# Designing a minibinder for a Streptomyces barstar domain protein

The binder covers a mostly helical surface of a barstar (barnase inhibitor) domain-containing protein from Streptomyces. Negatively charged aspartates lie there among tryptophans and isoleucines, and a tyrosine offers another aromatic surface.

Target sequence: MVIDRGFHEVSSADVPGILDEAARQGVPVFTLSTAGRTDKEAFFKAVRETLPLDPPLGTFRKVWDALSDSLWGGLDELKSPRVVIVWPDARPVAGAEGDFWIALDILRNVAESLAEVRYTGGRPTQVSVYVASASSGGDTALAEG

Starting binder, 63 residues: MIIFVRVPGKNLVNIVRIPRPMPEVVLKEAKRIEVEEKMPGVYIVRFYDANGKELYEARRYEQ

Modelled complex:
């Protein structure tokens, strides 16, 4: 298993291997969870609880542009050449598909922009984002046995 | 940095947040700013030089 920069859609079955590889390489890892129900509130809560933010986000107003900016700043301030973000339970809430697509675009764009020298003043961060959708045939006997 | 951008056809006055630091070449050379709706609620703001070369791309999200 290789940890690659950028945004990747993977199966839930790939997640343990990704986590093991990041740990073996000593790469900081952040795990998001929206409990299989991603709307704006759930994503903001998951980000506030698990990802580095600079400036911090309050709970009063949920502004997408502020979340995007704070996440970018927080990841940059880690001053780590590499970071892994895993979102193993990414699933939209019916009727909130727009929120889900915005959340994905934020993660994709942050990973792309932090990797570019021109955006970081010469100190890029190689961010790897892994998003898992429920793809393993629904009910799996492996989880029980 | 915050930049005010009007979105054609949407009658919007938008604030565009740009990752910091903003490359100095973009500030010096940008002559045209265009906004594209990538999908509902997601806007791409593109900065171009005098020759039409894209210098920079930023995101703006509808609240």
């Amino acid at each position: 298993m290789v940890i690659d920069r950028g945004f990747h859609e993977v199966s839930s079955a790939d997640v343990p291997g990704i986590l093991d590889e990041a740990a073996r390489q000593g790469v900081p890892v952040f795990t998001l969870s929206t409990a299989g129900r991603t709307d704006k509130e759930a994503f903001f809560k998951a980000v506030r609880e698990t990802l580095p933010l600079d400036p911090p986000l309050g709970t009063f107003r949920k502004v997408w542009d502020a979340l995007s900016d704070s996440l970018w700043g927080g990841l940059d301030e880690l001053k780590s050449p590499r970071v892994v973000i895993v979102w193993p339970d990414a699933r939209p809430v019916a009727g909130a598909e727009g929120d889900f697509w915005i959340a994905l675009d934020i993660l994709r764009n942050v990973a792309e922009s932090l990797a570019e020298v021109r955006y970081t003043g010469g100190r890029p961060t190689q961010v790897s984002v892994y998003v898992a959708s429920a793809s393993s045939g629904g009910d799996t006997a492996l989880a029980e046995g | 940095m915050i930049i005010f951008v009007r979105v054609p056809g949407k009658n919007l006055v938008n604030i565009v947040r740009i990752p910091r630091p903003m490359p100095e070449v973009v500030l010096k050379e940008a002559k045209r700013i265009e906004v594209e709706e990538k999908m509902p609620g997601v806007y791409i703001v593109r900065f171009y030089d005098a020759n039409g070369k894209e210098l920079y791309e930023a995101r703006r999200y509808e609240q």

All structures and outcomes here are computed rather than measured, with each mutation's effect judged from a prediction of the complex.

At the start, the binder's fifth strand supplies much of the interface. Its R59 and R60 pair with target D105 and D65, respectively, and its Y61 lies against target residues including W64, I102 and I106. Each step mutates the running best binder and is compared with it.

## N14L and R46T

What happens when strand 2 trades an asparagine for leucine and strand 4 an arginine for threonine? The modelled interface improves greatly, and both mutations enter the running best.

Neither position keeps contact with the target, before or after. Elsewhere, binder M22 now meets target Y119, binder V42 meets target W101, and binder R60 adds a salt bridge to target D69. Binder K38 loses its bridge to target D105 but also escapes the like charge of target R108. The benefit seems indirect and cannot be assigned to either mutation alone.

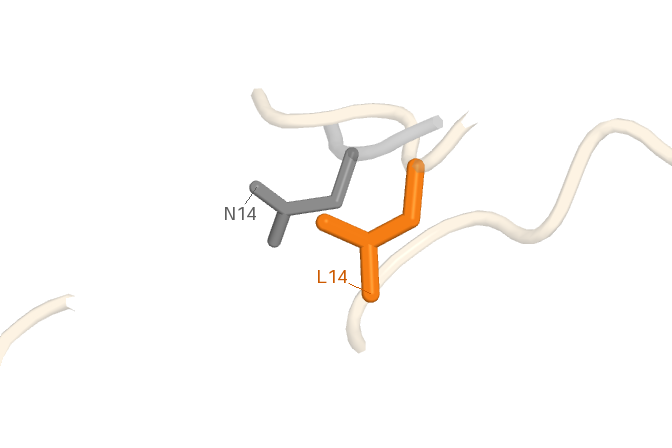
N14L, with no target residue near enough to draw; close-ups show old side chains in gray, new ones in orange and target residues in blue. The close-ups each come from a single predicted structure, whose polar contacts are dashed; the text counts only contacts that most of the models share.

## R60L

How does leucine fare in place of this strand 5 arginine? Predicted binding is sharply reduced.

Binder R60 forms salt bridges with target D65 and D69. Leucine is shorter and uncharged, and with it the binder cannot be placed reliably, suggesting that this acidic pair needs a positive partner.

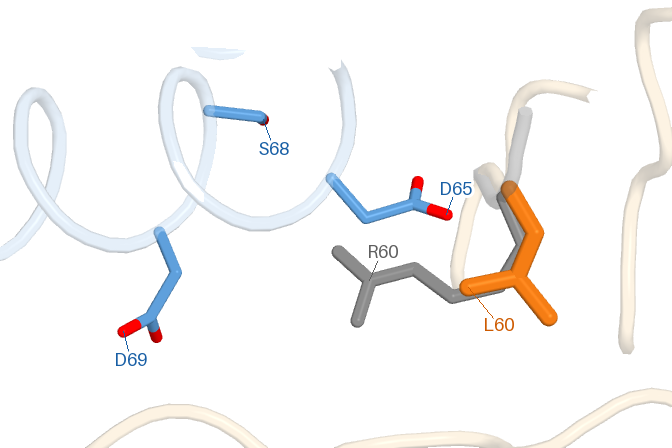
R60L with target D65, S68 and D69.

## Y61I

What if the neighboring tyrosine becomes isoleucine? The modelled interaction gets much weaker.

Binder Y61 rests against target W64, I102, D105 and I106, hydrogen bonds to D105, and makes a backbone hydrogen bond to target D65. The variant has no dependable docking arrangement. Isoleucine lacks both ring and hydroxyl, so hydrophobicity alone appears insufficient.

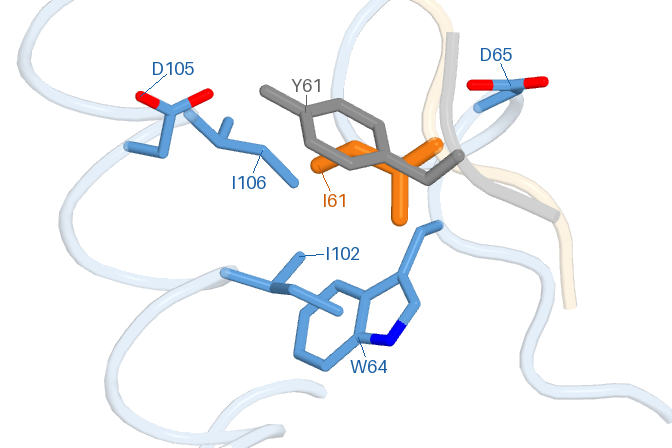
Y61I laid onto the earlier design's pose, with target W64, D65, I102, D105 and I106.

## M22E and Y61H

What about histidine at that position, together with glutamate in helix 1? The modelled interface deteriorates severely.

Again the binder's placement is uncertain. Histidine keeps a ring but is smaller and more polar than tyrosine, while glutamate puts a charge where binder M22 leans on target R118 and Y119. Either mutation could be responsible.

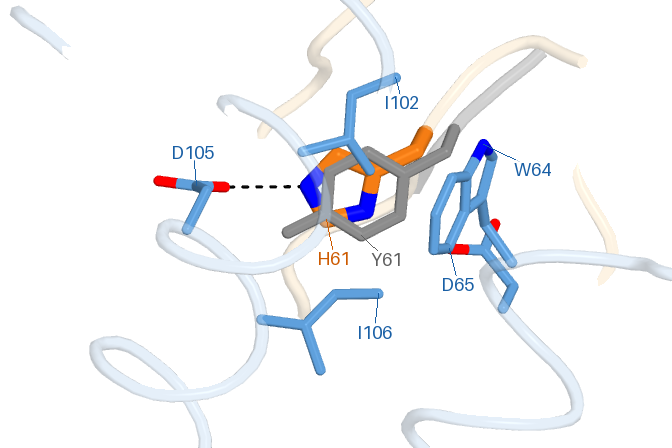
Y61H with target W64, D65, I102, D105 and I106.

## Y61L and Q63M

How does the design respond to leucine at 61 and methionine at the chain's end? Predicted binding falls steeply.

Neither new residue stays in touch with the target, so the tyrosine's network disappears along with the light contacts of binder Q63. The binder shifts, separating its P19 from target W72 and its M39 from target W101. Given Y61I, the missing tyrosine is a likely cause, though Q63M may contribute.

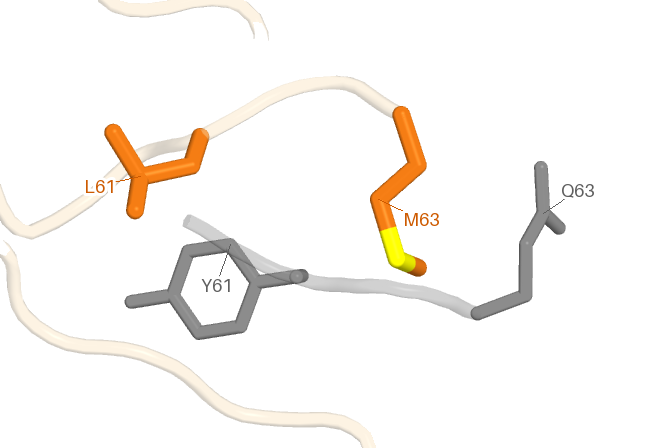
Y61L and Q63M, with the old binder laid onto the new pose and no target residue near enough to draw.

## M22W and Q63H

What do rings in helix 1 and the terminal loop bring? The modelled interaction becomes far weaker.

Locally, both look reasonable: binder W22 keeps contact with target R118 and Y119 and hydrogen bonds to the R118 backbone, while binder H63 pairs backbone to backbone with target W64. However, binder L55 loses its backbone hydrogen bond to target R118, and binder R17 and Y61 lose packing against target D69 and D105, respectively. These losses may outweigh the gains.

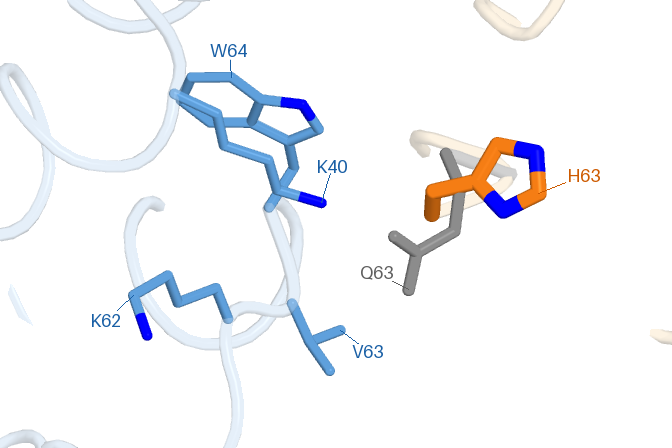
Q63H with target K40, K62, V63 and W64.

## M39A

What comes of shortening a strand 3 methionine to alanine? Predicted binding is improved, and M39A joins the running best.

Both side chains touch target W101, so the contacts do not explain the gain. Perhaps a methyl group fits beside the tryptophan without the cost of immobilizing a long, flexible chain.

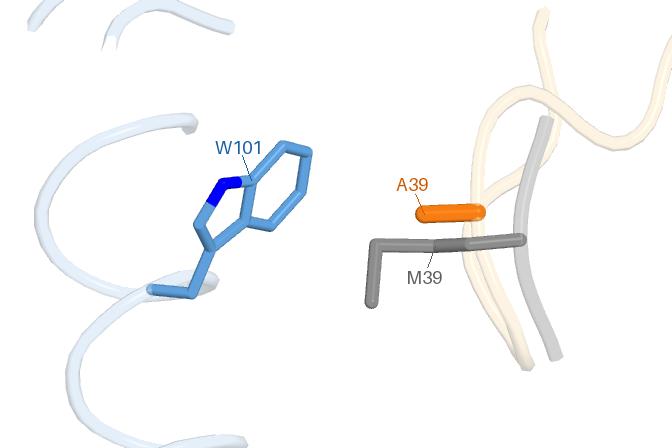
M39A with target W101.

## E54L and R60L

Where do leucines at loop position 54 and strand position 60 lead? The modelled interface deteriorates badly.

No trustworthy pose emerges. Binder E54 only grazes target R118 and Y119, whereas binder R60 bridges target D65 and D69. Since R60L was already damaging alone, it probably accounts for much of this result.

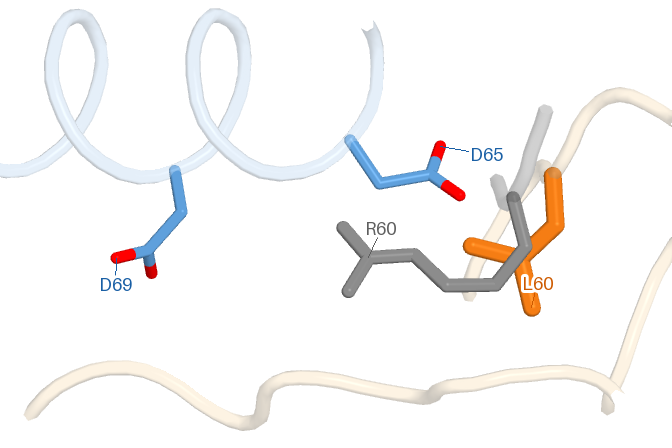
R60L with target D65 and D69.

## Y56M

How does methionine compare with tyrosine at this strand 5 position? The modelled interaction gets weaker.

Methionine still reaches target Y119, but binder P19 and P21 lose contact with target W72 and T120, respectively. The rigid ring may help seat this part of the binder in a way a flexible chain cannot.

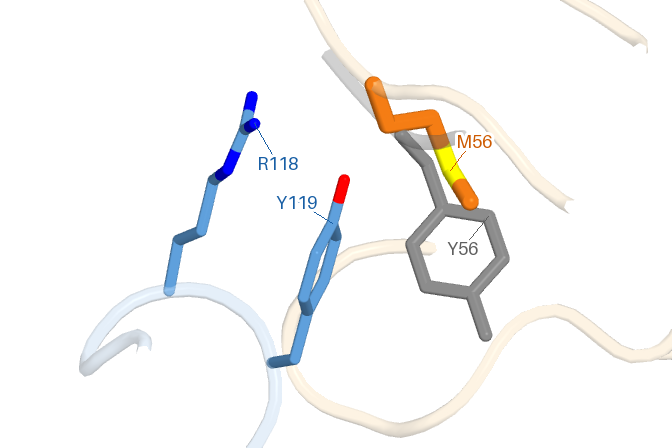
Y56M with target R118 and Y119.

## V25P

What follows when a helix 1 valine becomes proline? Predicted binding is reduced.

Neither residue engages the target, and binder P21 actually gains contact with target Y119. The contacts leave the loss unexplained, although proline restricts the backbone and might distort the helix.

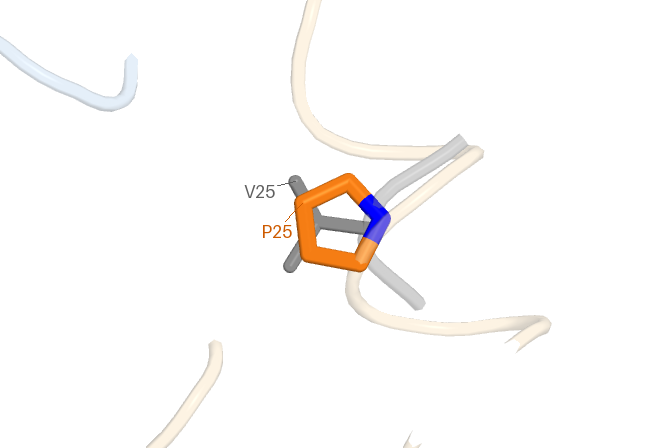
V25P, with no target residue near enough to draw.

## V42M and E54F

What is the effect of methionine in strand 4 and phenylalanine in the loop? The modelled interface deteriorates.

Binder M42 retains the valine's contact with target W101, and binder F54 settles against target R118. Yet the backbone hydrogen bonds from binder L55 to target R118 and binder E57 to target Y119 vanish. Added bulk at either position may nudge strand 5 out of place.

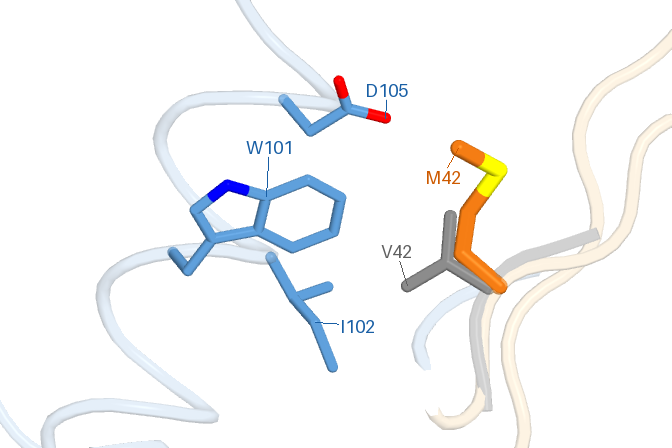
V42M with target W101, I102 and D105.

## I18V and V25P

How does the helix proline do alongside a valine in strand 2? The modelled interaction is weaker than that of the running best.

Both positions remain off the interface, and binder P21 again picks up target Y119. This resembles V25P alone and says little about I18V.

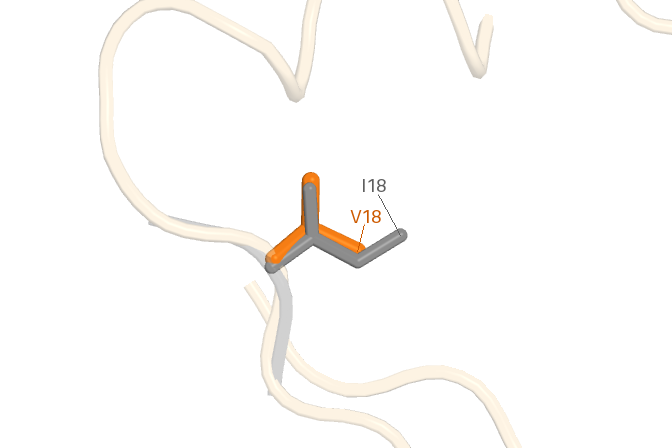
I18V, with no target residue near enough to draw.

## I18V and E29N

And if that valine comes with an asparagine replacing a helix 1 glutamate? Predicted binding declines.

Neither site has a lasting contact with the target in either design, so contacts offer no explanation. Asparagine favors helices less than glutamate does, which could matter here.

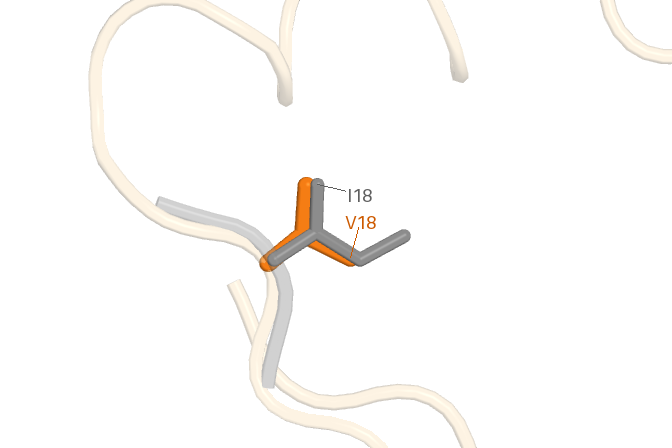
I18V, without any target residue in drawing range.

## E54I and R59Q

What happens when the loop glutamate and a strand 5 arginine both become neutral? The modelled interaction weakens.

Binder I54 makes a backbone hydrogen bond to target R118. Binder Q59 still touches target N109 but gives up the arginine's salt bridge and packing with target D105. That lost charge pair is a plausible cause, although this step does not isolate it.

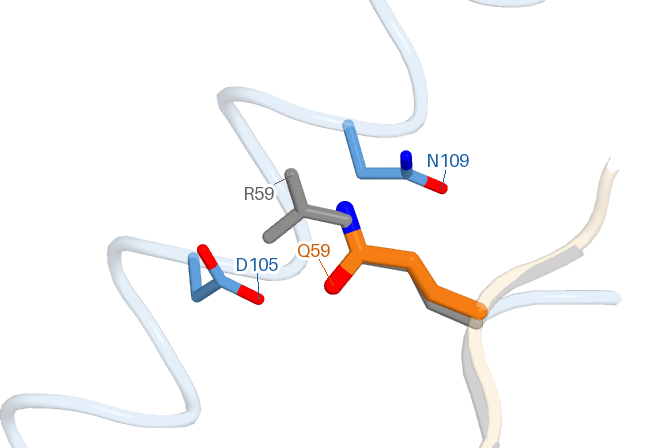
R59Q with target D105 and N109.

## I18V and P23H

What does the strand 2 valine do when a helix 1 proline also becomes histidine? The modelled interaction gets stronger, and both mutations are carried forward.

Neither position holds the target directly, but binder P21 gains contact with target Y119, and binder M22 with target R118. Removing proline may let these neighbors settle differently. Because I18V also appears in weaker variants, P23H is the tempting explanation, but neither is tested alone.

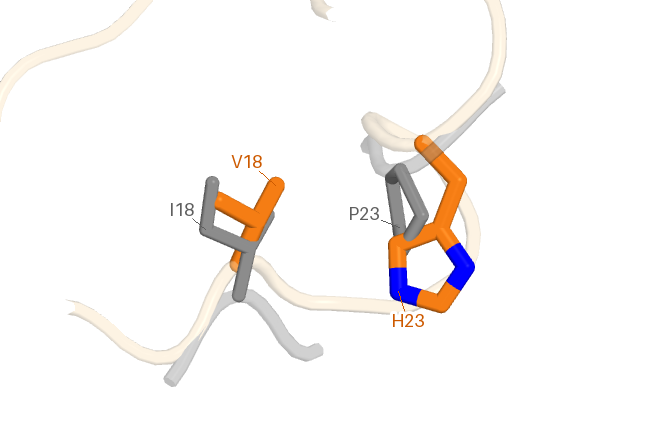
I18V and P23H, with no target residue near enough to draw.

## R17Y and P21L

How do tyrosine in strand 2 and leucine in helix 1 affect the design? Predicted binding is greatly reduced.

Binder R17 lies against target D69, which tyrosine only brushes. Binder P21 fits against target Y119, T120 and G121, while leucine keeps only T120. Losing a positive charge near the aspartate, the compact proline ring, or both could explain the drop.

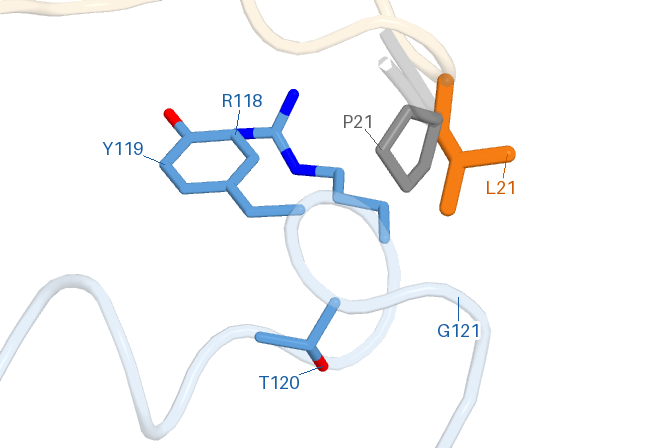
P21L with target R118, Y119, T120 and G121.

## What this target wants from a binder

The overall best design carries N14L, I18V, P23H, M39A and R46T. Its interface is confidently modelled, and its predicted binding is much improved over the start.

Final sequence: MIIFVRVPGKNLVLIVRVPRPMHEVVLKEAKRIEVEEKAPGVYIVTFYDANGKELYEARRYEQ

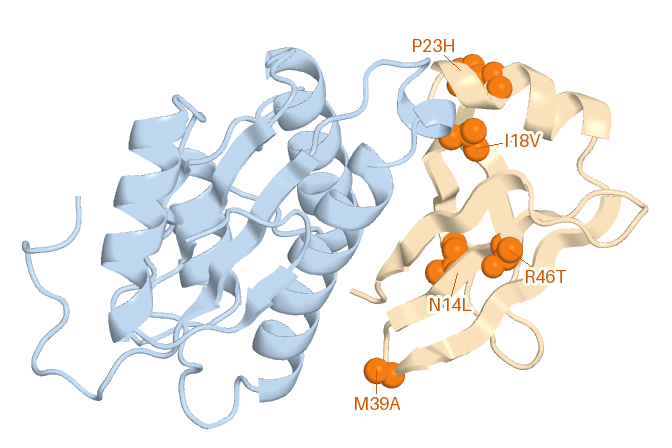
The final complex, with the target in pale blue, the binder in pale orange and side chains that differ from the start as orange spheres.

The predictions favor an interface built on binder strand 5. The clearest evidence supports arginine at 60, facing target D65 and D69, and tyrosine at 61, combining hydrophobic contact with a hydrogen bond to target D105. Arginine at 59, also paired with D105, appears useful too.

Around target Y119, they favor binder Y56 over methionine and, less certainly, retaining binder P21, M22 and the backbone hydrogen bonds of L55 and E57. Beside target W101, small hydrophobic residues serve well at binder 39 and 42. Binder R17 near target D69 also seems worth keeping.

Positions outside the interface deserve exploration, since mutating them can improve the modelled fit. The predictions argue against neutralizing the binder's interface arginines, replacing its Y56 or Y61, or putting proline at position 25.